Shaping a nanobody against a ParE-like toxin

The target is a bacterial ParE-like toxin domain protein from a type II toxin-antitoxin system, and the binder is a 126-residue nanobody.

Target sequence: MRLLETAKFQRLRKRLKDRQEHDALKEAVLRILEDPSAGKKLKGEFKDLLSYRFQVRGRARRLIYKRDGDTITLLSFGPRQGVYK

Starting nanobody: QVQLVESGGGLVQAGGSLRLSCAASGRARHLFRVGWFRQAPGKEREIVGAIYRKGSSAYYADSVRGRVTISRDYAQNTVYLQMNSLKPEDTAVYYCAATDDFSVDYPMGPDSVDYWGQGTQVTVSS

Co-folded model of the target and the binder:
């Protein structure tokens, strides 16, 4: 599996200061690399995207990604509100 | 922090096999990716292969594909490089490498490596 990130994803990732948030994101990415179909397929204008749910200290987070063959592209993450492009 | 110690290197005849070990200590269970690099005399350090901490997906360089396998033992925080059908051109110092932070480098950029082992010599005689 090849891993890519958008400029938005990189910006969001680099703004994280909390180790628990960093570790949770890293674990979510590892889960998607282990099973690329783990995310829920989105509908409508986002129908080519998947959303993987994870938690940080009991608070819900979403990881938005897409898969093209052996490539996974990371697009966004965060609380459900505002996580889409 | 993480410390990496390689072992299992040595002298082997062409066509033979070796298994290298990389024992990780410290905060090793939080690693993102572990890989193997090698450096032959007079050449640049090159990747041999890499795996993520989770899953079975592995990358292998073209020069070793089909002849090497990376595996791990989670209980001992150890990563292995099984090398078969060894050739004289496989002679090199082999380094274990690991990344702690998330990275999209592909297959595994040496500049993104957070921890290096000290290396173990592999010598393949004709």
């Amino acid at each position: 599996m090849r891993l890519l990130e958008t400029a938005k994803f990189q910006r969001l990732r680099k703004r994280l200061k909390d180790r628990q948030e960093h570790d949770a994101l890293k674990e979510a990415v590892l889960r998607i690399l282990e099973d690329p179909s783990a995310g829920k397929k989105l509908k409508g204008e986002f129908k080519d995207l998947l959303s993987y749910r994870f938690q940080v200290r009991g608070r819900a987070r979403r990881l938005i990604y897409k898969r093209d063959g052996d490539t996974i592209t990371l697009l966004s993450f965060g609380p459900r509100q505002g996580v889409y492009k | 922090q993480v410390q990496l110690v390689e072992s299992g290197g040595g002298l082997v005849q062409a066509g033979g096999s070796l298994r290298l070990s990389c024992a990780a200590s410290g905060r090793a269970r939080h690693l993102f990716r572990v890989g193997w690099f090698r450096q032959a005399p007079g050449k640049e350090r090159e990747i041999v292969g890499a795996i993520y901490r989770k899953g079975s997906s592995a990358y292998y360089a073209d020069s070793v594909r089909g002849r090497v396998t990376i595996s791990r033992d989670y209980a001992q925080n150890t990563v292995y490089l099984q090398m078969n059908s060894l050739k004289p051109e496989d002679t090199a110092v082999y380094y274990c490498a690991a990344t702690d932070d998330f990275s999209v480098d592909y297959p595994m950029g040496p500049d993104s490596v957070d921890y290096w082992g000290q290396g173990t010599q592999v010598t393949v005689s004709s």

The site joins the target's N-terminal residues, Met1 to Glu5, with helical residues from Arg13 to Glu34, where charged side chains surround a hydrophobic patch of Val29, Leu30 and Leu33. Numbering runs sequentially along each chain, without an antibody scheme.

All structures here are predictions, and every outcome is computed from them rather than measured. Each variant makes its swaps in the nanobody and is compared with the reference, the best design so far.

1. Glutamine in place of Arg53 and phenylalanine in place of Tyr106 give a large predicted loss. In CDR2, Arg53 forms a salt bridge with the target's Glu27 and rests on Leu30, whereas neutral glutamine only grazes Leu30. In CDR3, Phe106 loosens the contact with the target's Arg2. The starting design remains the reference.

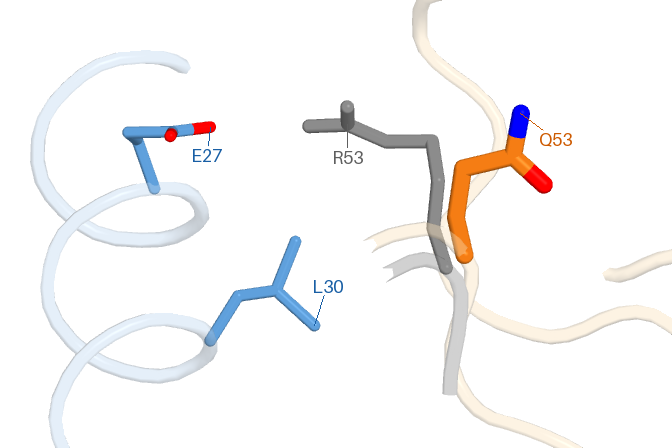
Glutamine in place of Arg53 near the target's Glu27 and Leu30, with the old side chain gray, the new one orange and target residues blue. Here and below, any dashes link polar atoms that lie close in one sampled model; the text goes by what most predictions agree on, which may be fewer bonds.

2. With arginine in place of both Lys54 and Asp101, predicted affinity rises. Arg54 keeps lysine's contacts with the target's Glu27 and Leu30, adds a salt bridge to Glu34 and lies against Arg31 despite their like charge. Its broader charged group probably helps, while position 101 has no lasting contact either way. Both swaps carry forward.

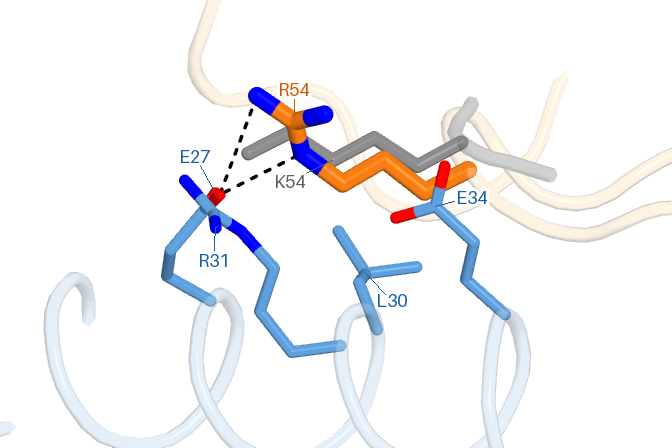
Arginine in place of Lys54, beside the target's Glu27, Leu30, Arg31 and Glu34.

3. Threonine in place of Tyr52, asparagine in place of Arg54 and glycine in place of Asp100 make the modelled interface deteriorate sharply. Thr52 no longer reaches the target's Leu33. Asn54 trades both salt bridges for a hydrogen bond to the target's Leu30 backbone, and Gly100 gives up the salt bridge to Lys26.

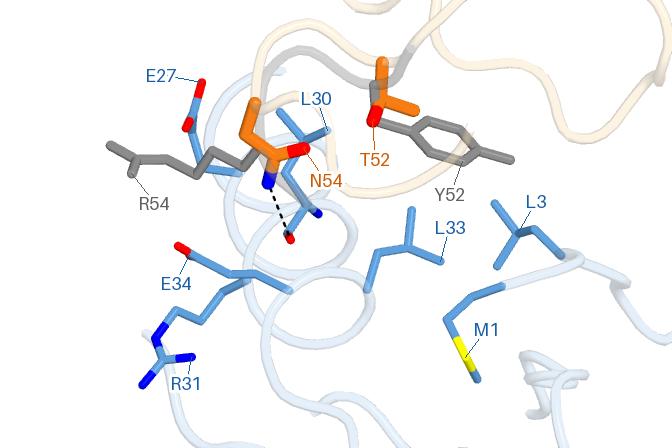
Asparagine in place of Arg54 and threonine in place of Tyr52, near the target's Glu27, Leu30, Leu33 and Glu34.

4. Aspartate in place of Tyr52, with asparagine in place of Asp100, is predicted to be strongly deleterious. No reliable binding arrangement emerges. Plausibly, a charge suits the target's Leu30 and Leu33 poorly, and neutral asparagine cannot replace the salt bridge to Lys26.

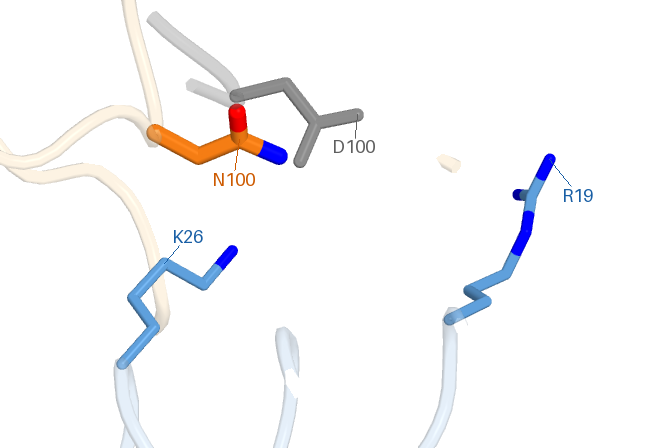
Asparagine in place of Asp100, with the target's Arg19 and Lys26.

5. Serine in place of Arg29, tryptophan in place of Tyr52 and glutamate in place of Asp100 bring a predicted gain. The larger ring of Trp52 covers the target's Leu3 and Leu33, rather than Leu30 and Leu33, and hydrogen-bonds to the Met1 backbone. The longer Glu100 moves its salt bridge from the target's Lys26 to Arg19, keeping a backbone hydrogen bond to Lys26. Position 29 makes no persistent contact. All three swaps enter the reference.

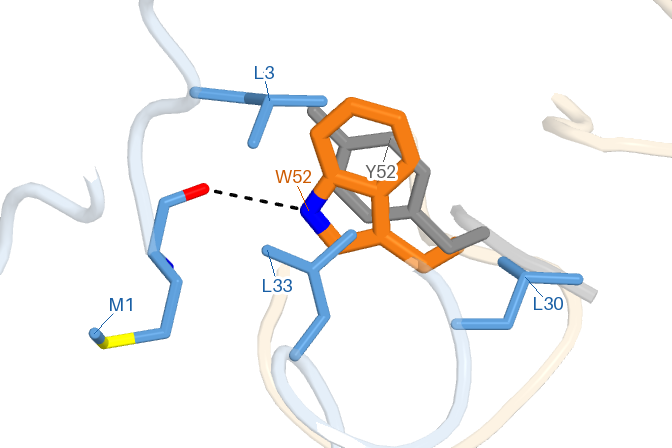
Tryptophan in place of Tyr52, among the target's Met1, Leu3, Leu30 and Leu33.

6. Isoleucine in place of Arg53 and methionine in place of Val104 cause predicted affinity to fall steeply. Met104 meets the target's Leu3 and Glu5 just as valine does. Lost charge pairing is the likelier cause: Ile53 keeps Leu30 but cannot pair with Glu27, and the binder's Arg54 loses its bridge to Glu34.

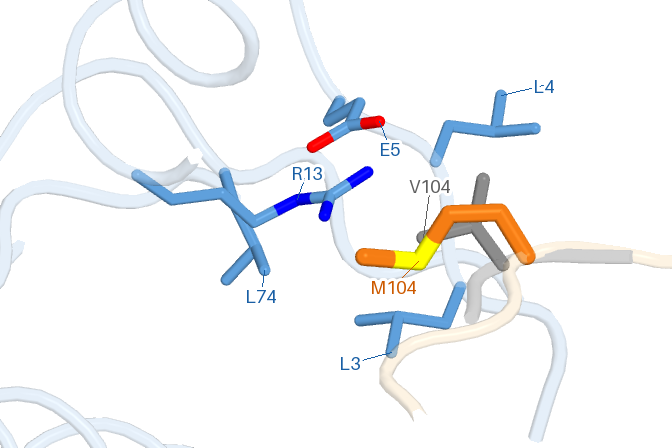
Methionine in place of Val104, near the target's Leu3, Leu4 and Glu5.

7. Isoleucine in place of Arg54, with glycine in place of Val104, produces a large predicted loss. Ile54 still lies against the target's Leu30 and Glu34 but forms no salt bridges. Gly104, lacking a side chain, hardly meets the target's Leu3 and Glu5.

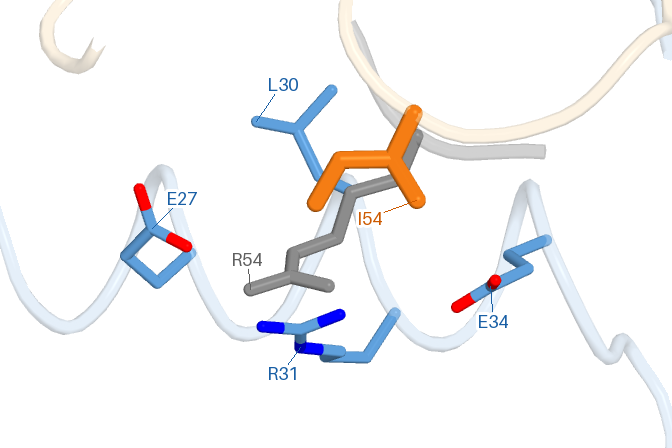
Isoleucine in place of Arg54, with the target's Glu27, Leu30, Arg31 and Glu34.

8. With isoleucine in place of both Leu31 and Phe102, the modelled interface improves. Position 31 only brushes the target's Leu30, before and after. Phe102 sits against the target's Phe9, Arg13, Val29 and Leu74, while the smaller Ile102 settles on Arg13, Leu25 and Lys26 and adds a backbone hydrogen bond to Arg13. The binder's His30 also gains a hydrogen bond to the target's Arg19, though Trp52 loses its bond to Met1. CDR3 may simply seat better, and this becomes the reference.

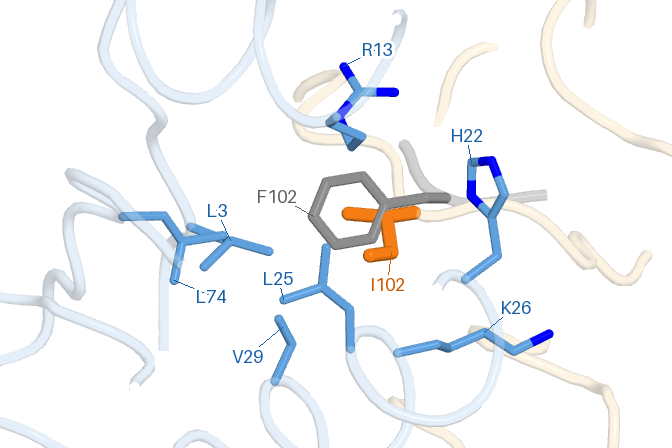
Isoleucine in place of Phe102, among target residues including Arg13, Leu25, Lys26 and Val29.

9. Methionine in place of Ile31, aspartate in place of Glu100 and glutamate in place of Ile102 are predicted to be highly deleterious. The complex cannot be modelled with confidence. Earlier references accommodate Asp100, so suspicion falls more on putting a charge beside the target's Leu25.

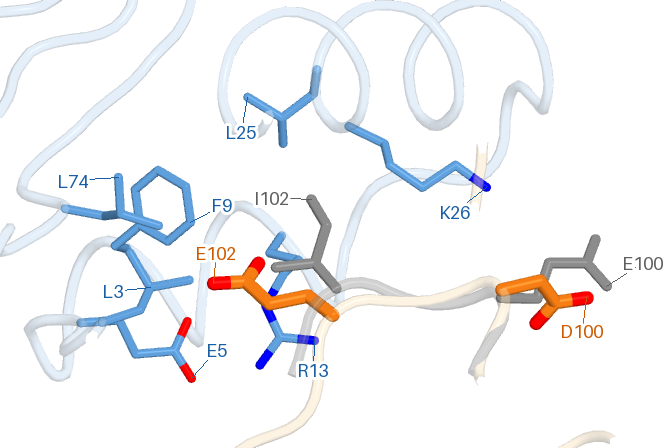
Glutamate in place of Ile102 and aspartate in place of Glu100, laid onto the reference pose near the target's Arg13, Leu25 and Lys26.

10. Lysine in place of Arg27, tyrosine in place of Arg54 and alanine in place of Gly55 send predicted affinity far down, leaving the binder's placement uncertain. Tyrosine cannot reproduce Arg54's salt bridge to the target's Glu27, although the other swaps may contribute.

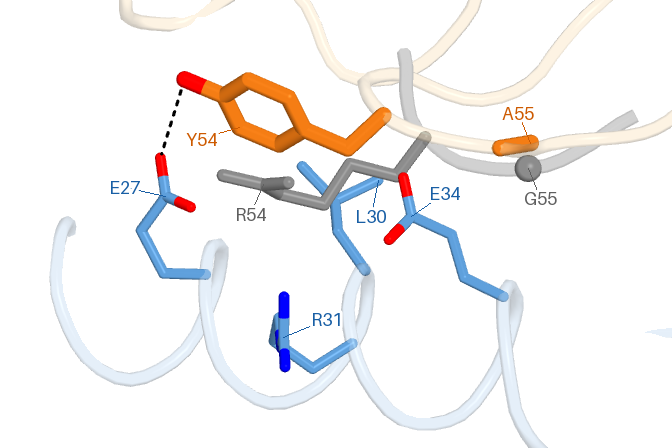
Tyrosine in place of Arg54 and alanine in place of Gly55, by the target's Glu27, Leu30, Arg31 and Glu34.

11. Glutamate in place of Arg54, serine in place of Gly55 and phenylalanine in place of Tyr106 yield a heavy predicted loss. No dependable pose is found. Reversing the charge at 54 would put an acid near the target's Glu27 and Glu34, which probably repel it.

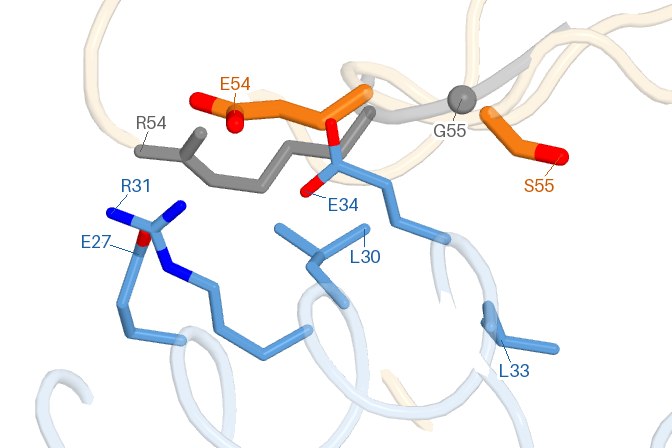
Glutamate in place of Arg54 and serine in place of Gly55, laid onto the reference pose near the target's Glu27, Leu30 and Glu34.

12. With histidine in place of Arg54 and glutamate in place of Ile102, the modelled interface deteriorates badly, and the docking is again unresolved. Histidine is shorter than arginine and mostly uncharged, so it is probably a poor partner for the target's Glu27. Glutamate also removes a hydrophobic side chain from beside Leu25.

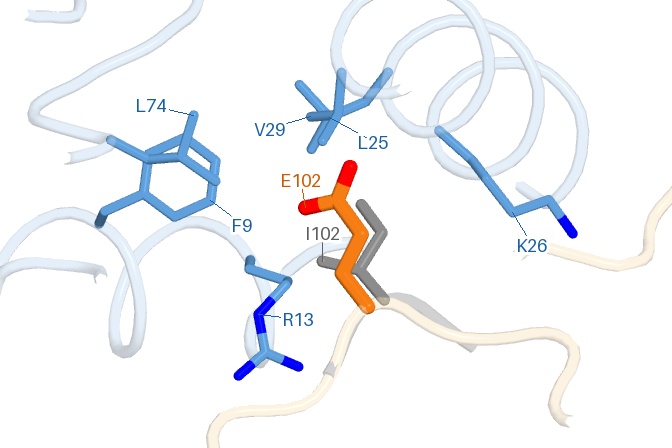
Glutamate in place of Ile102, laid onto the reference pose by the target's Arg13, Leu25 and Lys26.

13. Methionine in place of Phe32 and aspartate in place of Ile102 lead to a large predicted loss, with no trustworthy model of the complex. The reference's Phe32, in CDR1, covers the target's Lys26, Val29 and Leu30. Removing that ring may hurt, as may another acid at 102.

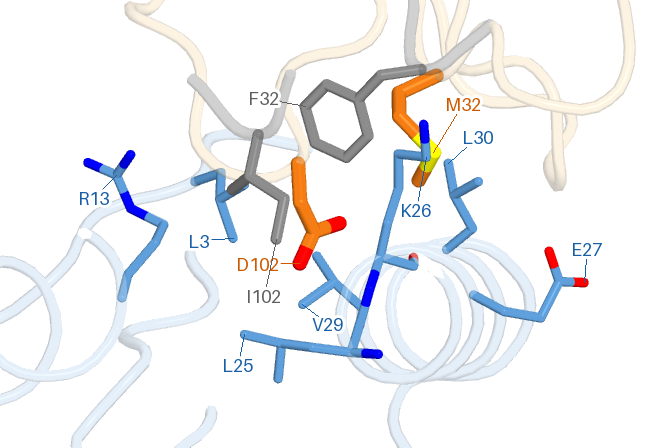
Aspartate in place of Ile102 and methionine in place of Phe32, laid onto the reference pose near the target's Arg13, Leu25, Val29 and Leu30.

14. Tyrosine in place of Arg27 and leucine in place of Phe32 make predicted affinity fall a long way. Tyr27 removes a like-charge approach to the target's Arg19 but finds no stable partner. Leu32 misses the target's Val29, and CDR3 loses contacts with Arg13, Leu3 and Leu4. Despite new hydrogen bonds elsewhere, the fit appears to suffer without the ring.

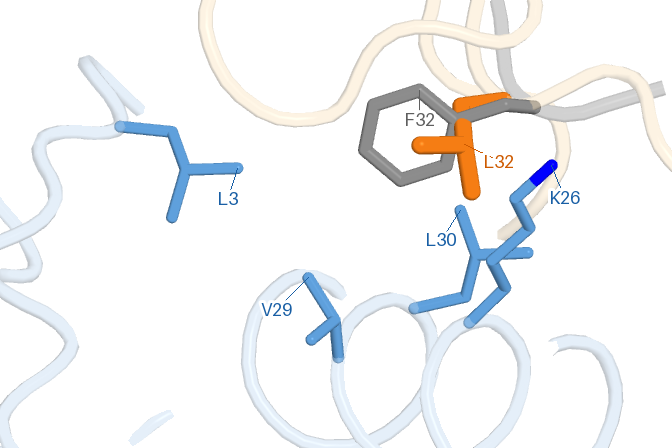
Leucine in place of Phe32, with the target's Leu3, Lys26, Val29 and Leu30.

15. Asparagine in place of Arg54, valine in place of Glu100 and alanine in place of Val104 are predicted to be severely deleterious. Asn54 and Val100 make backbone hydrogen bonds, but their salt bridges to the target's Glu27 and Arg19, respectively, are gone. Little Ala104 only skims the target's N-terminal strand.

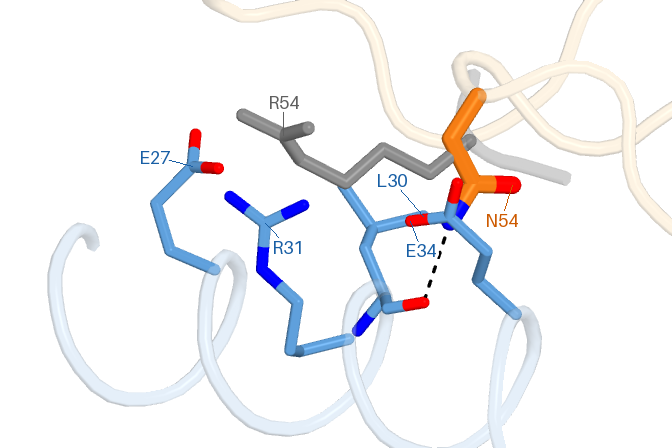
Asparagine in place of Arg54, beside the target's Glu27, Leu30, Arg31 and Glu34.

16. Serine in place of His30 and glutamine in place of Tyr106 are predicted to be neutral. Ser30 keeps the backbone hydrogen bond to the target's Lys26 but drops the bond to Arg19, and Gln106 has only a light touch on Arg2. Neither lost contact seems essential, and the reference stands.

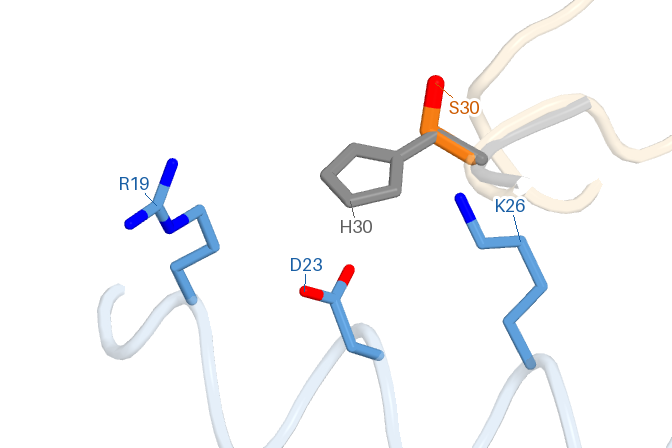
Serine in place of His30, near the target's Arg19, Asp23 and Lys26.

The best design is variant 8, a large predicted gain over the start, with a confidently modelled interface. Its new residues are Ser29, Ile31, Trp52, Arg54, Glu100, Arg101 and Ile102.

Final nanobody: QVQLVESGGGLVQAGGSLRLSCAASGRASHIFRVGWFRQAPGKEREIVGAIWRRGSSAYYADSVRGRVTISRDYAQNTVYLQMNSLKPEDTAVYYCAATERISVDYPMGPDSVDYWGQGTQVTVSS

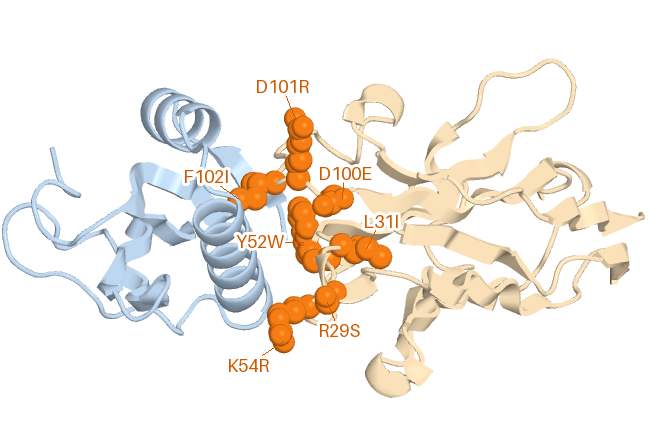
The final complex, with the target pale blue, the binder pale orange and side chains that differ from the start as orange spheres.

No swap appears alone, so each position's role is an inference. The predictions favor arginines at binder positions 53 and 54, facing the target's Glu27 and Glu34, and glutamate at 100, facing Arg19. Between these charges they favor hydrophobic cover: phenylalanine at 32 over the target's Val29 and Leu30, tryptophan at 52 over Leu3 and Leu33, isoleucine at 102 beside Leu25, and valine at 104 along the N-terminal strand. Positions 30 and 106 look more forgiving.

They disfavor removing the positive charge at 53 or 54, removing the negative charge at 100, placing acids at 52 or 102, and shrinking the side chains at 32, 52 or 104.